The target is a BON domain-containing protein from Rhizobium.

Target sequence: MKFGPDNYNHEERCSQGHSSASTIATIEAALSADPEIDSSAIEIRMLGPVVLLEGFITKAVDRDKAISLAAMIVGWENVHDRMLSRFPTQ

Starting nanobody, numbered sequentially along the chain: EVQLVESGGGLVQPGGSLRLSCAASDYSISTYNMGWYRQAPGKGREFVAAILDNGITVYADSVKGRFTISRDNSKNTVYLQMNSLRAEDTAVYYCAALDWRRGGEEYWGQGTQVTVSS

The predicted pose of the binder on its target:
Amino acid sequence: MKFGPDNYNHEERCSQGHSSASTIATIEAALSADPEIDSSAIEIRMLGPVVLLEGFITKAVDRDKAISLAAMIVGWENVHDRMLSRFPTQ
Amino acid sequence: EVQLVESGGGLVQPGGSLRLSCAASDYSISTYNMGWYRQAPGKGREFVAAILDNGITVYADSVKGRFTISRDNSKNTVYLQMNSLRAEDTAVYYCAALDWRRGGEEYWGQGTQVTVSS
């Protein structure tokens, strides 16, 4: 199976049958369910079909996990990472 | 390369149940996030449910309370138990594996048809 841009014609905007609020809530629930991810400072916005991940993360692995969780719900092409790294345990 | 094979689809009456299976070959699914997606005629593919590599489950709002995703690592298989089926659940259902450690690399099955009709 191929990856990357649309080897199968994925309809844009997975939220066609769901509100932006429903999509955000689903992503928030997924992030909150994982106790190994510090998602307390992650902010989720939608800009059209695109999910913007903003705010702060404290571990690099949390960035990859958060992006992957959002992508499972809306597709990789619809996730934009704007999170900043912060290391509060100095 | 990951090979994913879905099975368990079929024709069922409204209110009925089906259990879909997704068997993986060539490697263990225990390190992957596994998901179910569906595509109705004339529509885009939509997220249904996921089970993460740590066992956490996530569901689309439209299926919460009716569908249950599970994983049996000893059989290298992911299941989707679908209860209280409705006409709007009619679609081809796809299984997918996502390795979050490899930049979002995805593997997809070829799909299994579920038809809910009286």

All structures and binding effects here are computed predictions, not measurements.

What happens when the nanobody takes A to P at position 50 and I to N at position 56? In CDR2, A50 rests against target M72, and I56 against target A33 and D34. Predicted affinity falls, with no reliable pose. Proline may distort the strand, though neither replacement is tested alone.

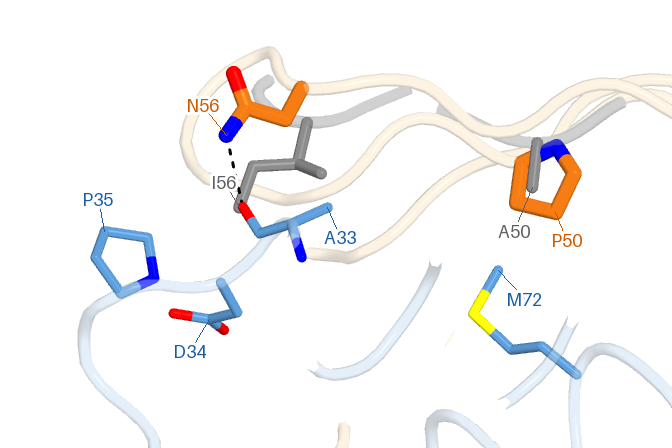
I to N at 56 and A to P at 50 near target A33, D34, P35 and M72, with old side chains gray, new ones orange and target residues blue. Each close-up shows one of several predicted models, with close polar atoms joined by dashes; only those that persist from model to model count as bonds in the text.

How about N to V at position 33, N to S at 54 and E to Q at 106? N33 touches target M72, while N54 and E106 hydrogen-bond to target D34 and W76, respectively. Predicted affinity decreases sharply. The placement becomes uncertain, so no particular lost contact can be blamed.

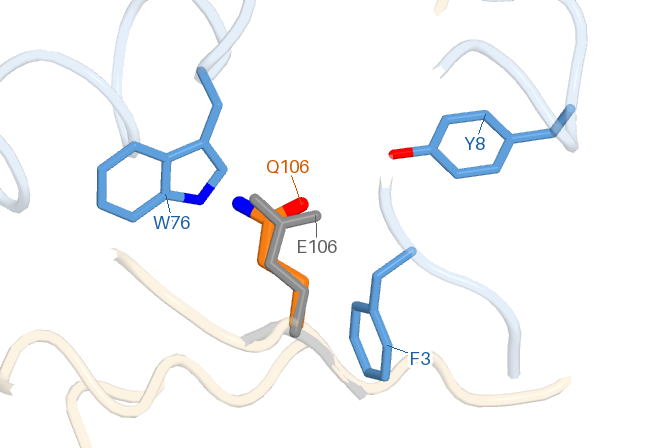
E to Q at 106, overlaid on the earlier pose, with target F3, Y8 and W76.

Do G to S at position 35 and Y to A at 107 matter? G35 only grazes target M72, and Y107 has no lasting contact. The mutant scores far below the baseline, still the starting design, and has no dependable pose. Such sparse contacts do not explain the drop.

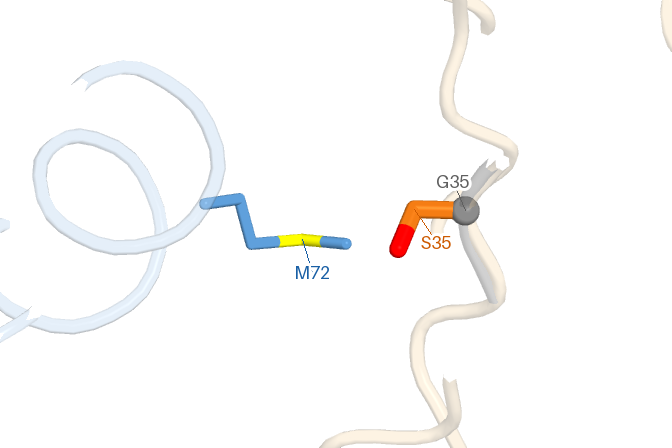
G to S at 35, overlaid on the earlier pose, beside target M72.

What follows from N to G at position 54, I to V at 56 and Y to E at 107? N54 bonds to target D34, I56 covers target A33 and D34, and Y107 stays clear. Predicted affinity falls. In a shifted pose, V56 keeps A33, while G54 and E107 hold nothing steadily. Letting go of D34 may contribute.

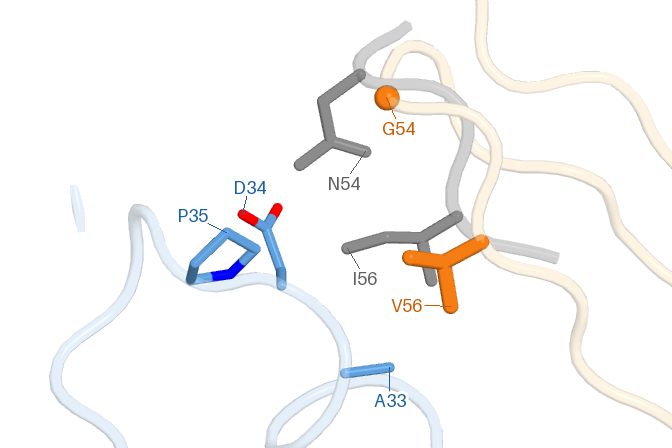
I to V at 56 and N to G at 54, with target A33, D34 and P35.

Can the binder take L to A at position 52 and E to D at 105? L52 leans on target L69; E105 has no regular partner. Predicted affinity falls steeply, and no convincing pose emerges. Alanine is probably too short to replace the hydrophobic contact between the leucines.

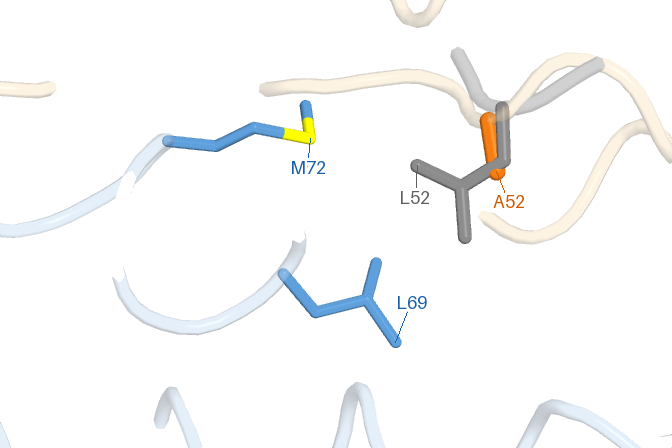
L to A at 52 near target L69 and M72.

What do G to L at position 35, N to K at 54 and L to S at 98 bring? G35 skims target M72, N54 bonds to target D34, and L98 in CDR3 lies against target M72 and W76. The mutant scores well below the baseline, without a trustworthy pose. Polar serine may suit that greasy patch poorly.

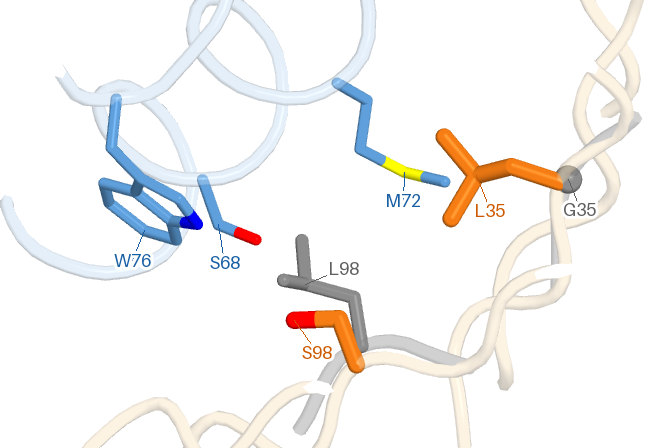
L to S at 98 and G to L at 35, overlaid on the earlier pose, with target S68, M72 and W76.

How does N to K at position 54 fare with V to Q at 58? The old residues meet target D34 and A30, respectively. There is a large decrease in predicted affinity, and the pose is unresolved. Glutamine may be too long and polar for the surface around A30.

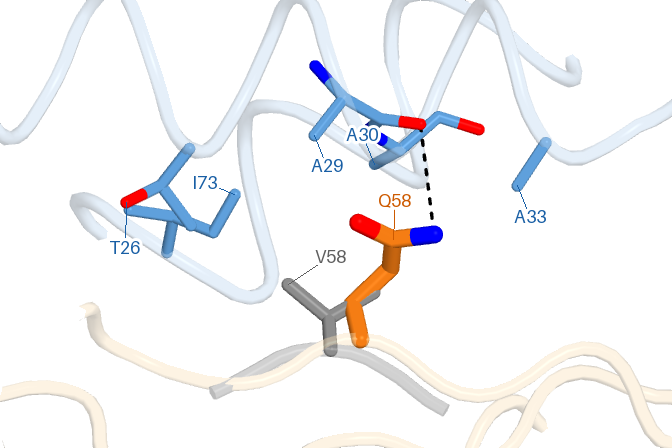
V to Q at 58 facing target T26, A29, A30, A33 and I73.

What about G to N at position 35, A to M at 50 and Y to L at 59? A50 contacts target M72, while G35 and Y59 merely brush target M72 and T26. Predicted affinity rises sharply, making this mutant the baseline. M50 reaches target L69, M72 and I73, plausibly filling hydrophobic space that alanine leaves empty; N35 and L59 remain peripheral. The pose shifts, bringing binder F47 onto target T26 and breaking N54's bond to D34.

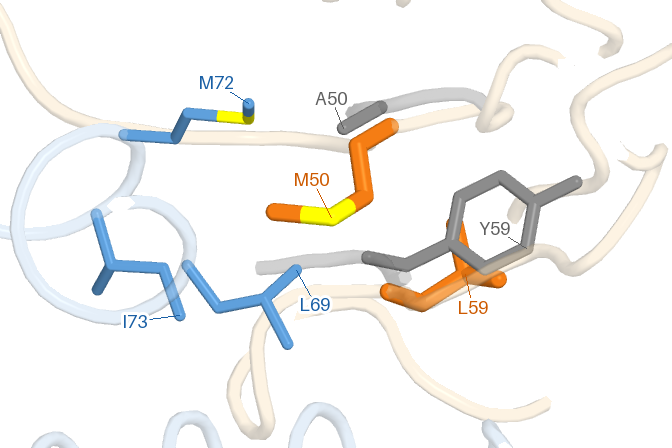
A to M at 50 and Y to L at 59, with target L69, M72 and I73.

Where do N to Y at position 33, L to A at 52 and V to T at 58 lead? The old side chains touch target M72, L69 and A30, in that order. Predicted affinity falls a long way. The nanobody lands elsewhere, with Y33 hydrogen-bonding to target H80 and R82, which suggests that the original face no longer fits.

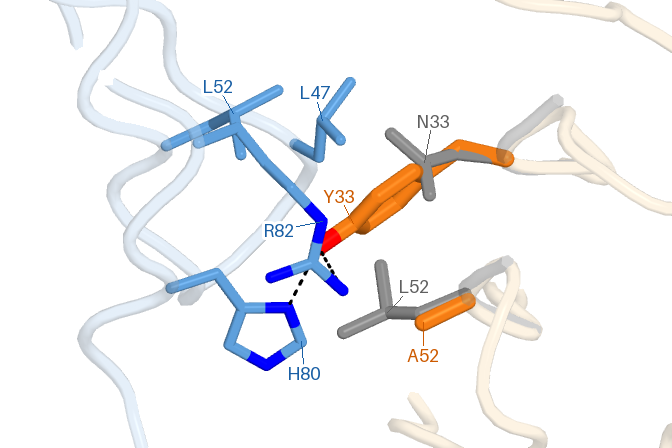
N to Y at 33 and L to A at 52, with the old binder overlaid on the new pose by target L47, L52, H80 and R82.

What is the effect of N to R at position 54, I to F at 56 and L to F at 59? I56 sits on target A33 and D34; N54 and L59 hardly reach target D34 and T26. The mutant scores far below the baseline. R54 forms a salt bridge with target E36 and F56 meets target A33 and P35, but M50 loses target I73 and L52 loses target L69. Gains at the rim apparently cost central packing.

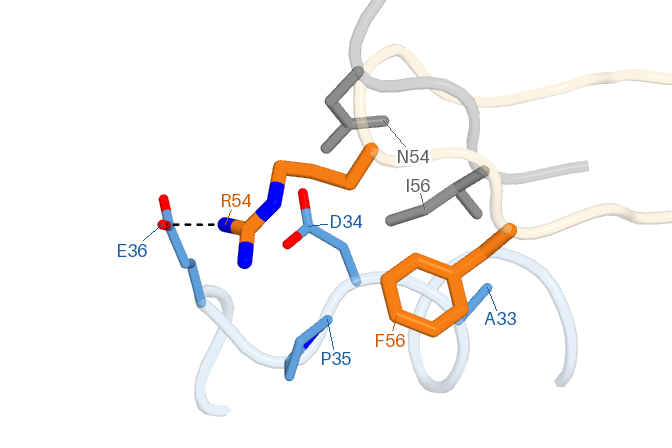
I to F at 56 and N to R at 54, with target A33, D34, P35 and E36.

Is anything changed by V to W at position 58, L to N at 59 and R to D at 101? V58 rests on target A30, while L59 and R101 graze target T26 and W76. Predicted affinity decreases greatly, leaving no reliable pose. Tryptophan may be too bulky against the target helix.

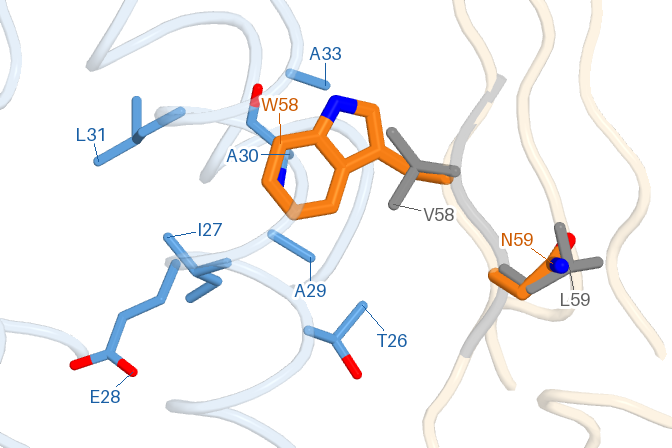
V to W at 58 and L to N at 59, overlaid on the earlier pose, along target T26 to L31 and A33.

How much do L to I at position 52 and E to Q at 106 alter? L52 touches target L69, and E106 has no steady partner in this baseline. Predicted affinity falls heavily. The pose moves, leaving I52 skimming target A30, A33 and D34, and Q106 skimming target M72 and W76. Branching nearer the backbone may keep isoleucine from reaching L69.

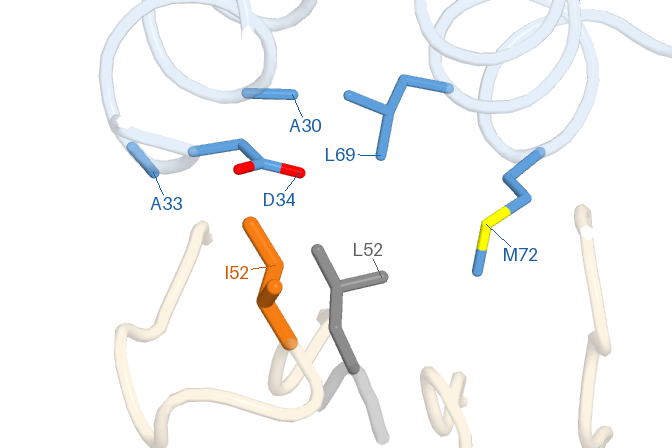
L to I at 52 among target A30, A33, D34, L69 and M72.

What comes of N to G at position 35 with I to N at 56? N35 brushes target M72, and I56 lies over target A33 and D34. Predicted affinity increases, and both replacements are carried forward. G35 remains marginal, while N56 hydrogen-bonds to the backbone of A33, a plausible source of the gain. As the pose adjusts, M50 trades target L69 for A30. N56 also appeared in the lower-scoring proline mutant, so context seems to matter.

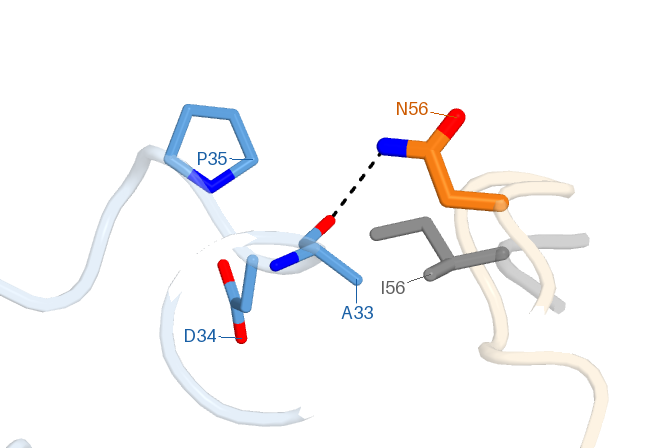
I to N at 56 beside target A33, D34 and P35.

How does the binder respond to M to F at position 50, G to D at 104 and E to K at 106? M50 contacts target A30, M72 and I73, G104 grazes target K2 and W76, and E106 is unengaged. This mutant scores below the baseline. In a shifted pose, F50 adds target L69, D104 meets W76 and K106 stays free. The contacts offer no clear explanation.

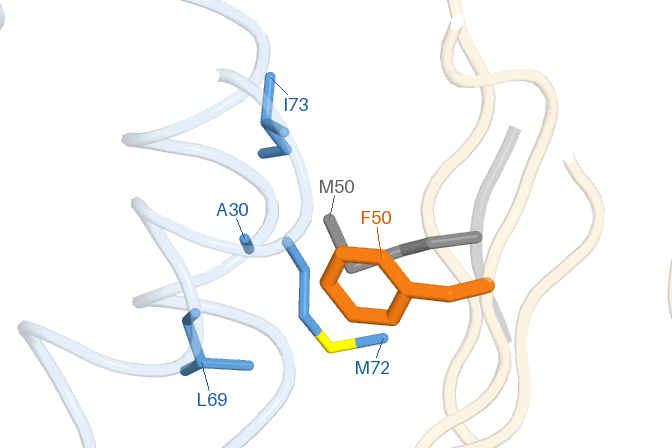
M to F at 50 among target A30, L69, M72 and I73.

What about L to V at position 98 and G to N at 104? L98 presses on target S68 and M72; G104 just reaches target K2 and W76. Predicted affinity rises, and this mutant becomes the baseline. V98 keeps M72, and N104 only brushes W76. A compact hydrophobic residue may fit better at 98, though the contacts show no obvious gain.

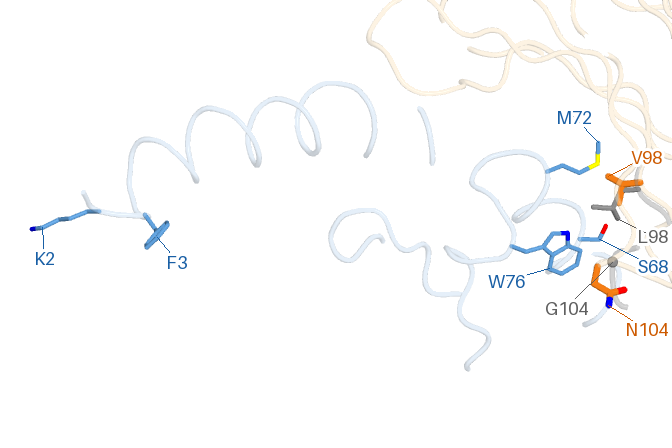
L to V at 98 and G to N at 104, with target K2, F3, S68, M72 and W76.

Do N to T at position 33 and N to S at 104 make a difference? The asparagines touch target M72 and, lightly, W76. Predicted affinity decreases. T33 retains M72 and S104 settles against W76, so lost contact does not account for it.

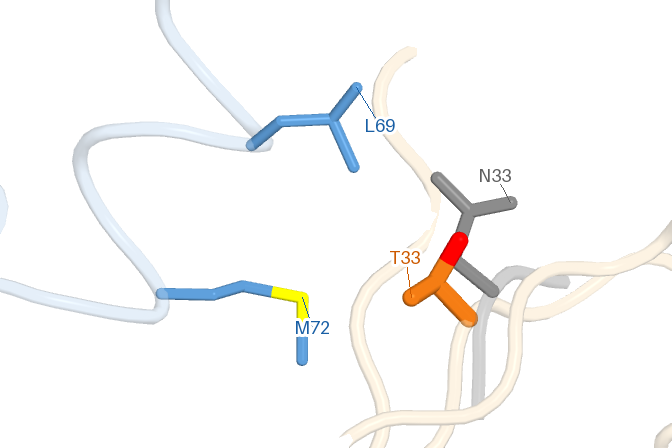
N to T at 33 near target L69 and M72.

What results from M to A at position 50, L to F at 52 and R to G at 102? M50 covers target A30, M72 and I73, L52 covers target A33, D34 and L69, and R102 has no stable partner. The mutant scores far below the baseline. A50 scarcely reaches M72, while F52 moves onto A30, L69 and M72. The ring probably cannot make up for the missing methionine.

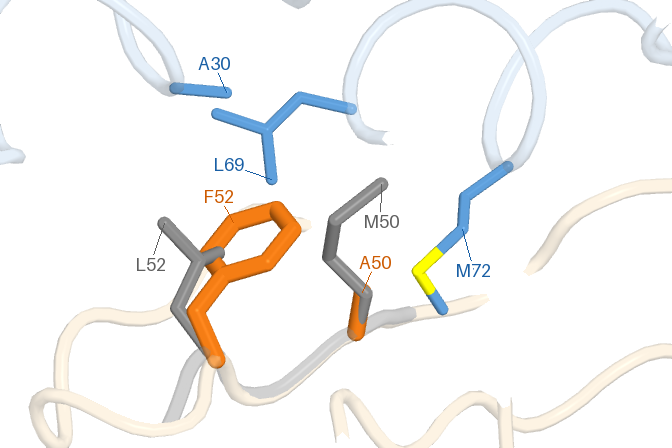
L to F at 52 and M to A at 50, with the old binder overlaid on the new pose by target A30, L69 and M72.

How do N to S at position 33, G to S at 35 and L to Y at 52 turn out? N33 and, faintly, G35 touch target M72; L52 spans target A33, D34 and L69. Predicted affinity falls sharply. The binder relocates, with Y52 against target I67, H80 and D81. Tyrosine may be too large for leucine's niche.

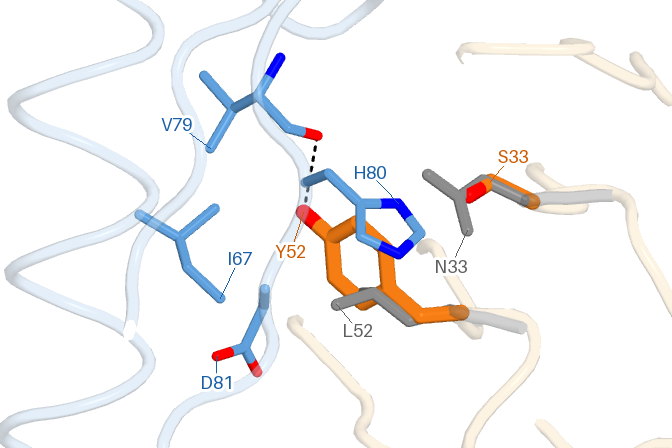
L to Y at 52 and N to S at 33, with the old binder overlaid on the new pose by target I67, V79, H80 and D81.

What happens with V to F at position 58, G to L at 103 and E to M at 106? V58 sits on target A29 and A30, G103 brushes target W76, and E106 hydrogen-bonds to it in this baseline. Predicted affinity decreases markedly. F58 adds target A33, L103 meets target D64, I67 and W76, and M106 touches W76 without the bond. The pose shifts and F47, M50 and L52 all lose contacts, suggesting that added bulk pries the interface apart.

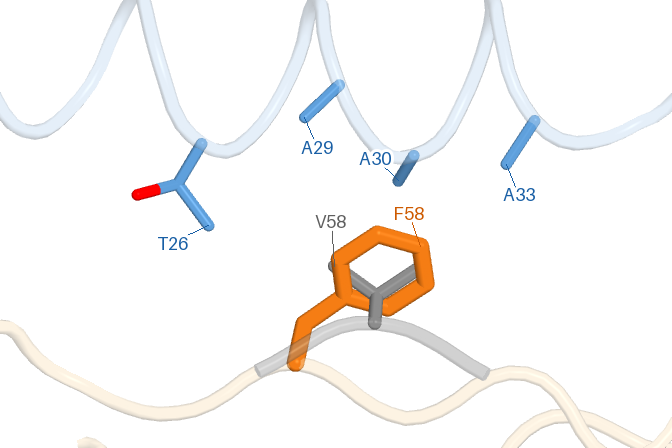
V to F at 58 against target T26, A29, A30 and A33.

The best design carries M50, N56, L59, V98 and N104. It scores far above the start, with a confidently modelled interface.

Final sequence: EVQLVESGGGLVQPGGSLRLSCAASDYSISTYNMGWYRQAPGKGREFVAMILDNGNTVLADSVKGRFTISRDNSKNTVYLQMNSLRAEDTAVYYCAAVDWRRGNEEYWGQGTQVTVSS

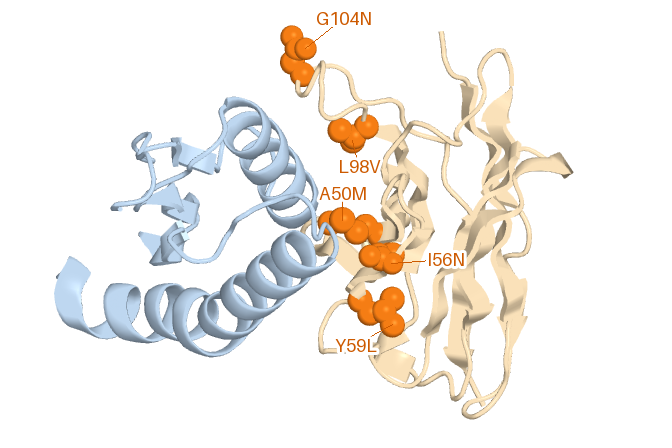
The final complex, with the target pale blue, the binder pale orange and side chains that differ from the start as orange spheres.

The predictions favor a binder that covers the target's helical face around A30, L69, M72 and I73 with moderately sized hydrophobic side chains: methionine at 50, leucine at 52, and valine at 58 and 98. Binder N33 and Y37 also meet target M72, F47 lies on target T26 and I73, and W100 on target V61 and K65. Polar groups suit the edges, where N54 and N56 bond to the backbone of target A33, D61 to target S22, and E106 to target W76.

They disfavor proline or alanine at 50, aromatic rings at 50, 52, 56 or 58, and replacing N33, L52, V58 or E106. Because every mutant combines replacements, these preferences are inferences, but extra contacts at the rim are not predicted to pay when central packing loosens.